# Designing a Minibinder for a Prevotellaceae PKD Domain

The binder covers a patch of beta strands and adjoining loops on a PKD domain-containing protein from Prevotellaceae. This surface mixes polar side chains, including serine, threonine, glutamine and histidine, with nonpolar alanine, proline and isoleucine.

Target sequence: MTIDFDFTVAINDIAPGTVSIINKSKGGSQYEWTFEGGIPSTSNQQHPGTITFADGGEHKIHLRVFNGSKYEERTKTLTLQPPIQADF

Starting binder sequence: SVLRYIFYLIGVIIIQIGTFIKSMGVLMEDFMEAAKGAKKGSKAGAKKAKKVVQDMKNNTNNHLKQLRNTIKELKKAMKKYKKLKKLLQ

Modelled complex:
């Protein structure tokens, strides 16, 4: 079993920030995600899709991957610029 | 800033489609690996292949839910913009 994921900041210059998540883990059967400051803030999906972050700064993305009773976990830090607000 | 929010939602739709394509690519690789084992007569490979197909179905349903929610928000924002534009005439 291997644990890995990628995230891509897709939109961060217009509020709110949007982040794409791709799970690259192998050999897992269950998944627990935590998106610190995100909407949604948690997920149990293998591929959670997109996560929205209203605030700039550091956010932690945590993944726990289960294979039966055993699990591995990994945390990556996401840093977002404050979004630029314009009213037309 | 209703107009800015509309453009944001259009961007989110594009990203959701791209994210779906990427996640399905990962699942397709998993399927092809499991199918190789199944073709060689591995029962574990055949079982894994069936699980990956179910995972593809679940992934599709989750991404469709996200996309539908974003389109719903886009429709709301467009309706609000049209109403606001009419009031400013």
């Amino acid at each position: 079993m291997t644990i890995d994921f990628d995230f891509t900041v897709a939109i961060n210059d217009i509020a709110p920030g949007t982040v794409s998540i791709i799970n690259k883990s192998k050999g897992g059967s269950q998944y627990e995600w935590t998106f610190e400051g995100g909407i949604p803030s948690t997920s149990n999906q293998q591929h959670p899709g997109t996560i929205t972050f209203a605030d700039g700064g550091e956010h932690k993305i945590h993944l726990r991957v289960f294979n039966g009773s055993k699990y591995e976990e990994r945390t990556k830090t996401l840093t977002l610029q404050p979004p630029i607000q314009a009213d037309f | 800033s209703v107009l800015r929010y509309i453009f944001y939602l259009i961007g989110v739709i594009i990203i959701q489609i791209g994210t779906f394509i990427k996640s399905m690519g990962v699942l397709m690789e998993d399927f092809m690996e499991a199918a190789k084992g199944a073709k060689k007569g591995s029962k574990a490979g055949a079982k894994k292949a069936k699980k990956v197909v179910q995972d593809m179905k679940n992934n599709t349903n989750n991404h469709l839910k996200q996309l539908r929610n974003t389109i719903k928000e886009l429709k709301k924002a467009m309706k609000k913009y049209k109403k606001l534009k009419k009031l400013l005439q």

The 89-residue minibinder lays two helices against this patch. Its structures and binding outcomes are all computed predictions, and none of these designs has been made or assayed. Each trial mutates the incumbent, meaning the best design so far, and is compared with it. Mutations always refer to the binder.

## Trial 1

Q: D55, in helix 2, only grazes target Q46. What does D55G do?

A: Predicted binding is improved, and D55G joins the incumbent. Glycine makes no lasting target contact, so the gain may come from removing a poorly placed charge.

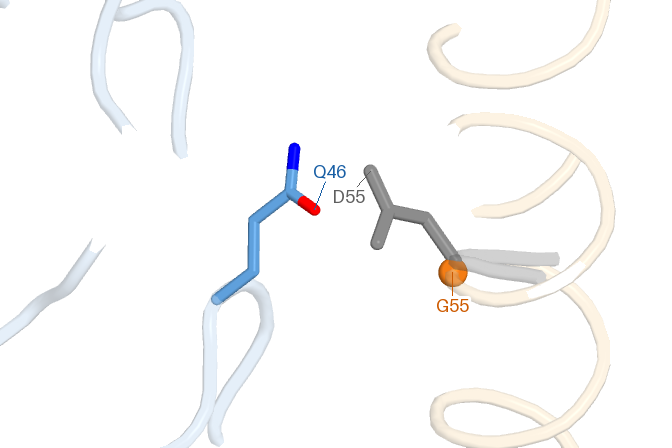
D55G is shown near target Q46, with the old side chain in gray, the new residue in orange and the target in blue. Here and below, any dashes link polar atoms that lie close in one sampled model; some don't hold up in repeat predictions, and the text doesn't count them.

## Trial 2

Q: L27, in helix 1, rests against target H47. How does L27F fare?

A: Computed binding goes down, so leucine stays. Phenylalanine touches target Q46 as well as H47, but its rigid ring may fit this polar spot poorly.

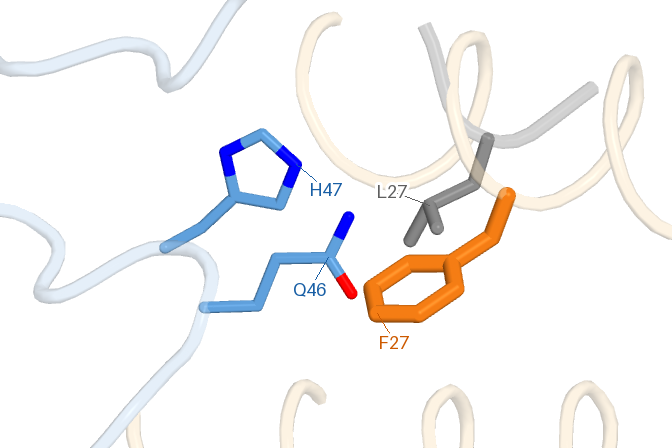
L27F is shown with target Q46 and H47.

## Trial 3

Q: Q66, in helix 2, hydrogen-bonds to the target backbone at P48 and T50 and to the T50 side chain, and touches G49. What follows from Q66F?

A: The mutation is predicted to destabilize the complex severely and is discarded. The variant cannot be placed reliably on the target, plausibly because a phenyl ring cannot supply glutamine's hydrogen bonds.

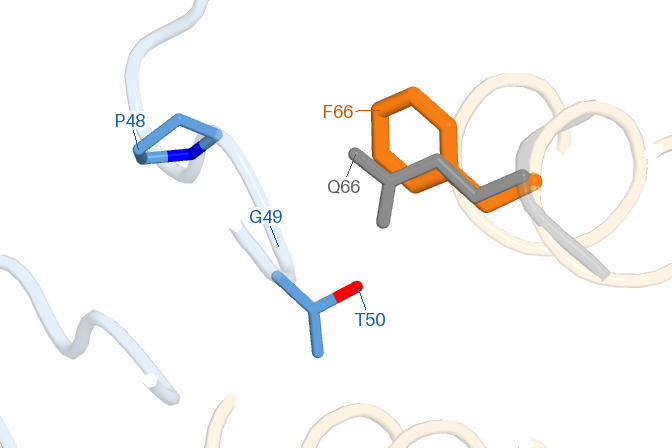
Q66F is overlaid on the earlier design's pose beside target P48, G49 and T50.

## Trial 4

Q: Neither G55 nor T60, both in helix 2, keeps steady contact with the target. What happens with G55D/T60I?

A: Predicted binding is greatly reduced, and the incumbent stands. The restored aspartate brushes target Q46, while I60 makes no lasting contact. Undoing trial 1 probably contributes, but the contacts do not explain so large a loss.

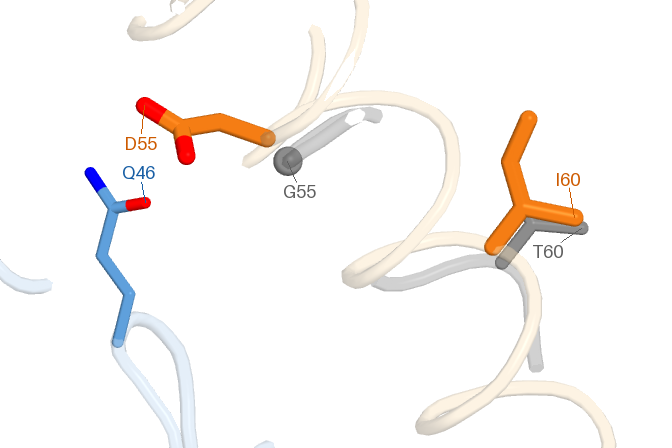
G55D/T60I is shown with target Q46.

## Trial 5

Q: In helix 1, Y8 lies against target I11 and P16 and hydrogen-bonds to T18, while binder D30 forms a salt bridge with target K26. What does Y8F/D30N do?

A: The pair is expected to hurt badly and is dropped. No dependable bound arrangement emerges. Losing the tyrosine hydroxyl, the aspartate charge or both could be responsible.

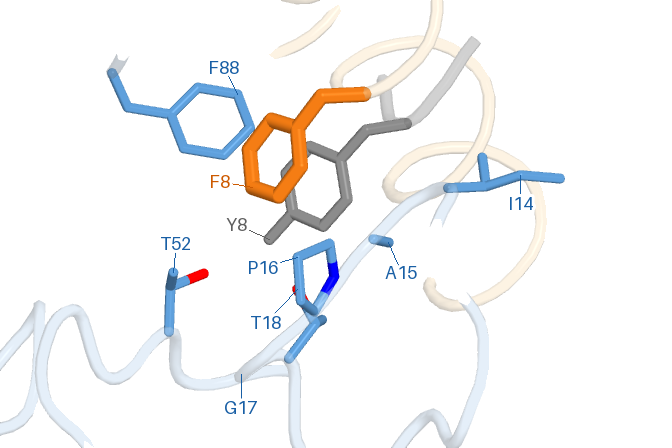
Y8F is shown among target residues including P16, T18 and F88.

## Trial 6

Q: K48, in helix 2, has no persistent target partner. What comes of the charge reversal K48E?

A: Predicted binding is essentially unchanged, so the incumbent remains. Glutamate finds no partner either, which probably explains the indifference to charge.

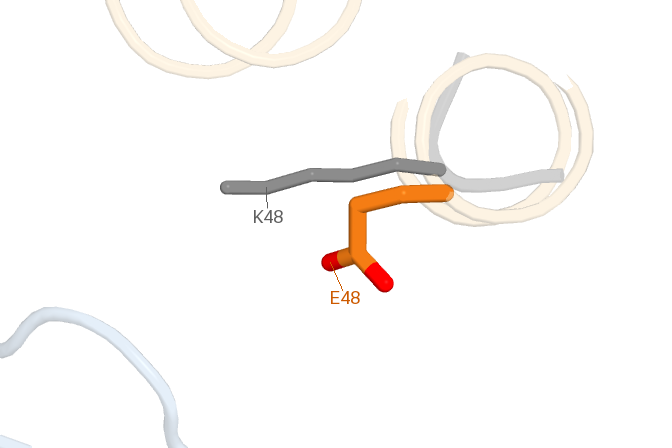
K48E is shown with no target residue close enough to draw.

## Trial 7

Q: In helix 1, I15 touches target A10, and S23 touches target H47. How does I15E/S23N fare?

A: Computed binding goes down, and neither mutation is kept. E15 hydrogen-bonds to target T8 and S20 while still touching A10, and binder N23 hydrogen-bonds to target H47. These bonds may not repay the cost of stripping water from polar groups, though neither mutation can be singled out.

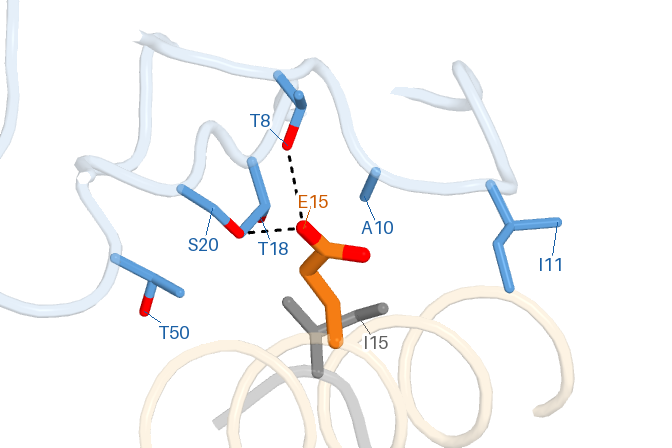
I15E is shown among target residues including T8, A10 and S20.

## Trial 8

Q: G11, in helix 1, scarcely reaches target I11. What is the effect of G11S?

A: Computed binding holds about level, and glycine stays. Serine settles against target I11, but binder N62 loses its hydrogen bond to the backbone of target H47. The effects may cancel.

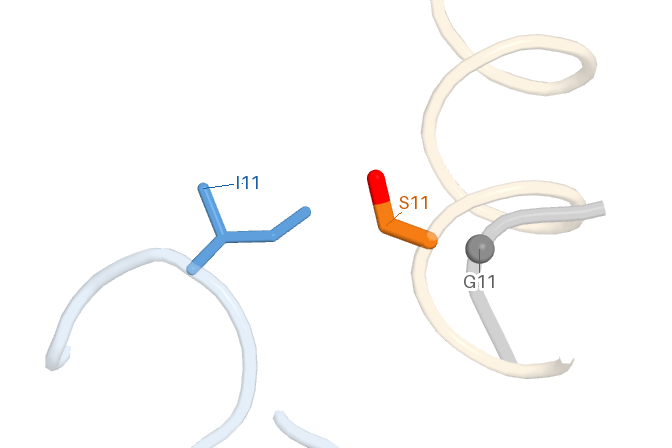
G11S is shown beside target I11.

## Trial 9

Q: Binder L27 leans on target H47. What does L27V do?

A: It is expected to reduce affinity and is set aside. The shorter, beta-branched valine hardly reaches H47, suggesting that leucine's reach is useful.

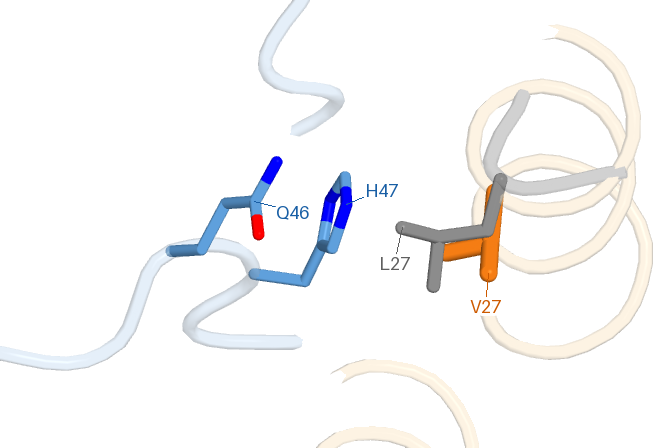
L27V is shown with target Q46 and H47.

## Trial 10

Q: Y5, in helix 1, and K48, in helix 2, both lack stable target contacts. What happens with Y5R/K48E?

A: The pair is predicted to stabilize the complex, and both mutations enter the incumbent. Neither new residue engages the target, so contacts offer no explanation. Since K48E alone is neutral in trial 6, the gain probably requires Y5R, by itself or together with K48E.

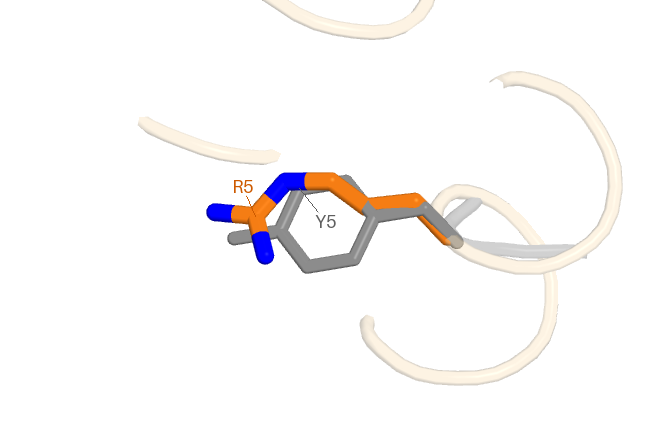
Y5R is shown with no target residue near enough to draw.

## Trial 11

Q: Binder Y8 contacts target I11 and hydrogen-bonds to target T18. How does Y8R fare?

A: Predicted binding is about the same, and tyrosine stays. Arginine lies against target P16 and hydrogen-bonds to its backbone, perhaps compensating for the tyrosine's contacts.

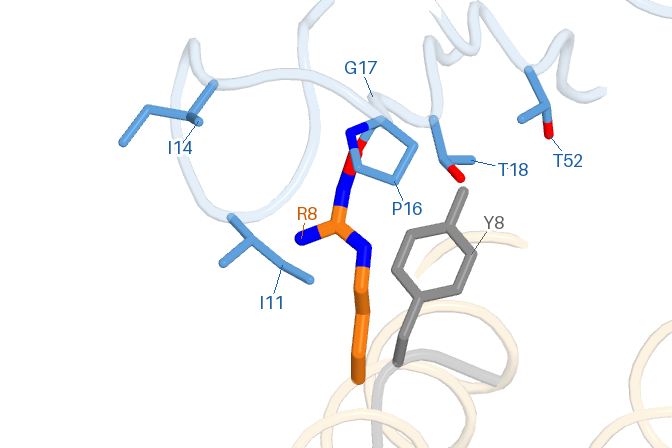
Y8R is shown among target residues including I11, P16 and T18.

## Trial 12

Q: T19, in helix 1, hydrogen-bonds to target S20 and nestles against S20, G49 and T50. What follows from T19Y?

A: Computed binding goes down sharply, so threonine stays. Tyrosine spreads across target S20, I21, I22, H47 and G49, bonding to the backbone at I21, H47 and G49. Despite these contacts, its bulk may keep the helix from seating well.

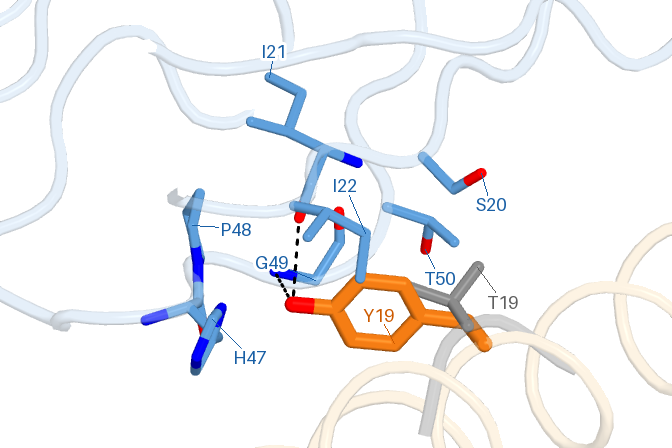
T19Y is shown among target residues including S20, I21, H47 and G49.

## Trial 13

Q: Binder S23 and L27 both touch target H47. What does S23N/L27V do?

A: Predicted binding is reduced, and the pair is dropped. Both new residues contact H47, as does binder N59. L27V alone is unfavorable in trial 9 and could account for the loss, leaving asparagine's own effect uncertain.

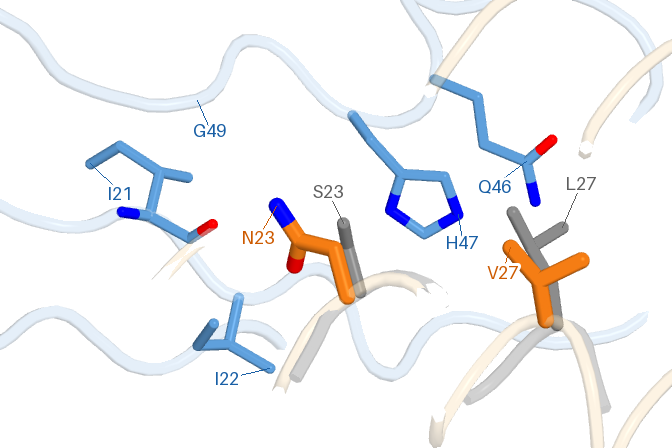
S23N/L27V is shown among target residues including I22, Q46 and H47.

## Trial 14

Q: Binder Q66 hydrogen-bonds to the backbone of target P48 and T50 and to the T50 side chain. What happens with Q66K?

A: Predicted affinity hardly moves, and glutamine stays. Lysine preserves the backbone bonds, which suggests, given Q66F, that a flexible hydrogen-bond donor matters here. Elsewhere, binder Y8, V12 and Q16 lose interactions with target T18 or T50, while Y8 gains contact with target A15 and F88, and binder S1 bonds to target D87.

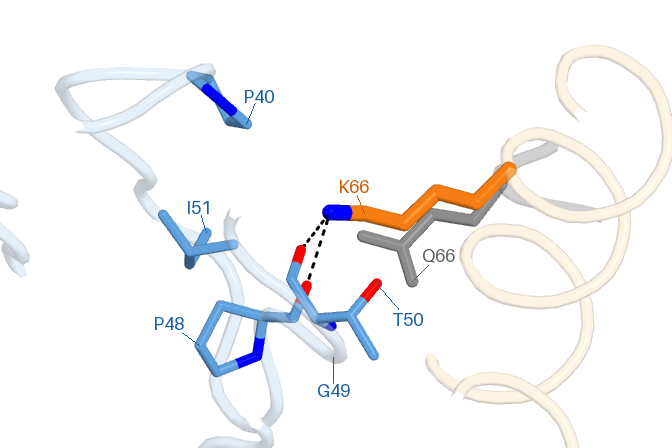
Q66K is shown among target residues including P48, G49 and T50.

## Trial 15

Q: Binder L27 makes a nonpolar contact with target H47. What is the effect of L27E?

A: Computed binding is roughly unchanged, so the incumbent holds. Glutamate keeps the H47 contact and adds a hydrogen bond to it, while contacts elsewhere shift from target T18 and T50 toward A15 and H47. Unlike valine or phenylalanine, glutamate may approximate leucine's reach without excess bulk.

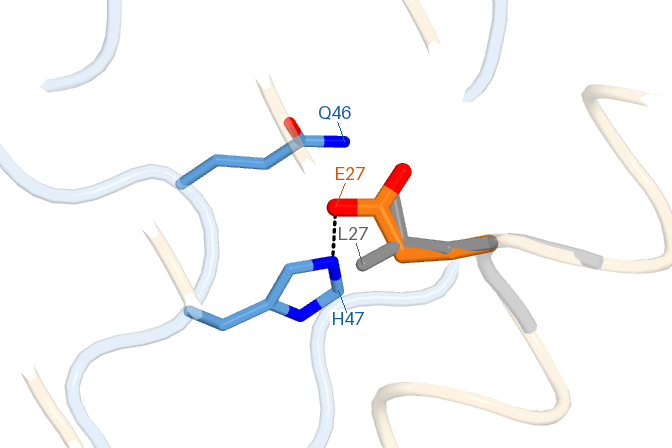
L27E is shown with target Q46 and H47.

## Trial 16

Q: N59, in helix 2, makes only glancing contact with target H47. How does N59Y fare?

A: It is expected to reduce affinity greatly and is rejected. The variant's position on the target is uncertain. A large ring may crowd the H47 loop, but there are no reliable contacts to confirm this.

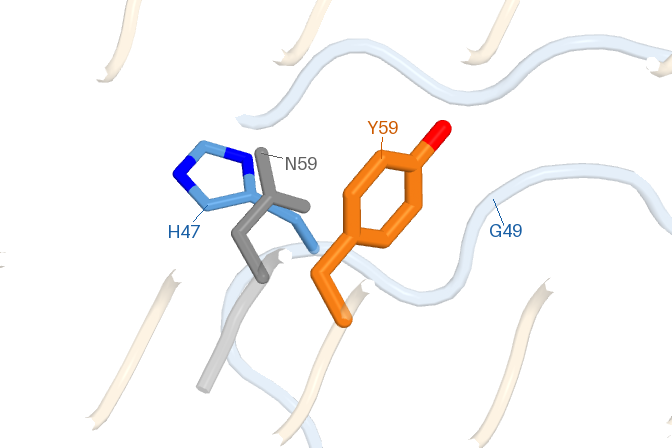
N59Y is shown with target H47 and G49.

## Trial 17

Q: Binder S23 sits against target H47. What does S23Q do?

A: Computed binding goes up, and S23Q is carried forward. Glutamine touches target I22, N23 and H47, hydrogen-bonding to H47 and the N23 backbone. Its longer side chain probably spans a gap that serine and asparagine cannot.

Binder K51 also gains a hydrogen bond to the backbone of target G27, binder N58 bonds to target Q46, and binder N59 settles against H47. Meanwhile, binder V12, Q16 and V26 lose interactions with target T18, T50 and H47, respectively.

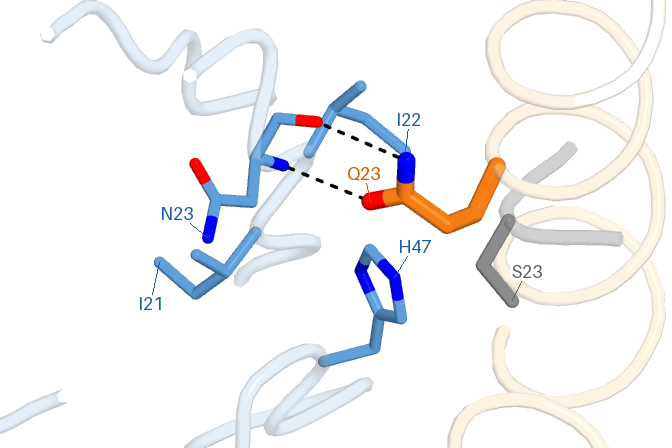
S23Q is shown with target I21, I22, N23 and H47.

## Trial 18

Q: Binder Q23 touches target I22 and bridges target H47 and the N23 backbone. What follows from Q23E?

A: The change is predicted to destabilize the complex strongly, so glutamine stays. Glutamate still touches H47 and bonds to the backbone of target G49, but the bridge disappears, along with the bonds from binder K51 and N58. The likely reason is that glutamate, though similar in shape, carries a charge and lacks the amide's hydrogen-bond donor.

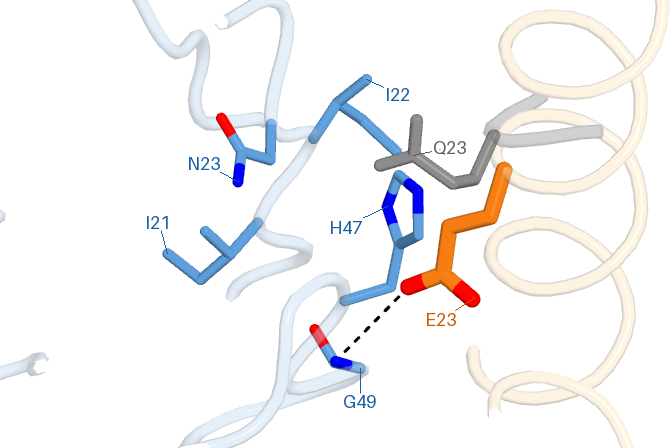
Q23E is shown among target residues including N23, H47 and G49.

## The final design

The best design carries Y5R/S23Q/K48E/D55G. Its predicted binding is greatly improved over the start, and its interface is modelled with confidence.

Final sequence: SVLRRIFYLIGVIIIQIGTFIKQMGVLMEDFMEAAKGAKKGSKAGAKEAKKVVQGMKNNTNNHLKQLRNTIKELKKAMKKYKKLKKLLQ

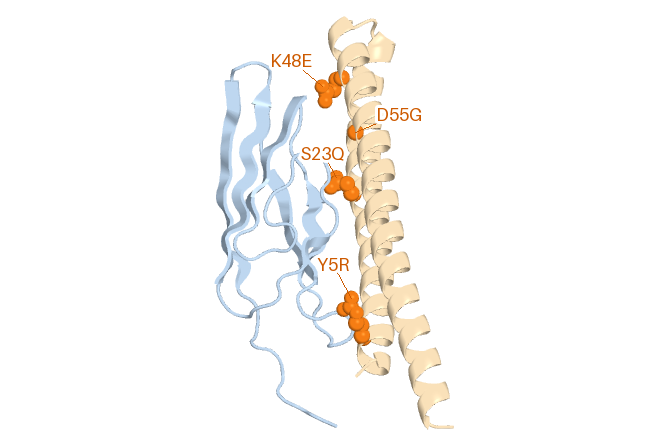
The final complex shows the target in pale blue and the binder in pale orange, with side chains that differ from the start as orange spheres.

## What this target wants

The predictions favor a binder that surrounds target H47 and hydrogen-bonds to nearby exposed backbone. Binder position 23 does best with glutamine, which links H47 to the backbone of target N23. Position 66 suits a flexible donor, glutamine or lysine, facing the backbone of target P48 and T50. Position 19 prefers compact threonine to tyrosine beside target S20, and position 27 suits a medium-length side chain, leucine or glutamate.

Toward the edges, position 8 accepts tyrosine or arginine near target P16, and position 55 favors glycine over aspartate. In the final model, binder D30 and E33 form salt bridges with target K26, and binder N62 bonds to the backbone of target H47 and P48, although no trial isolates their contributions.

The predictions argue against aromatic rings at binder positions 19, 27, 59 and 66, valine at 27, glutamate at 23, and removing the Y8 hydroxyl and D30 charge together. They favor side chains whose size and hydrogen bonding match the site over those that merely add contacts.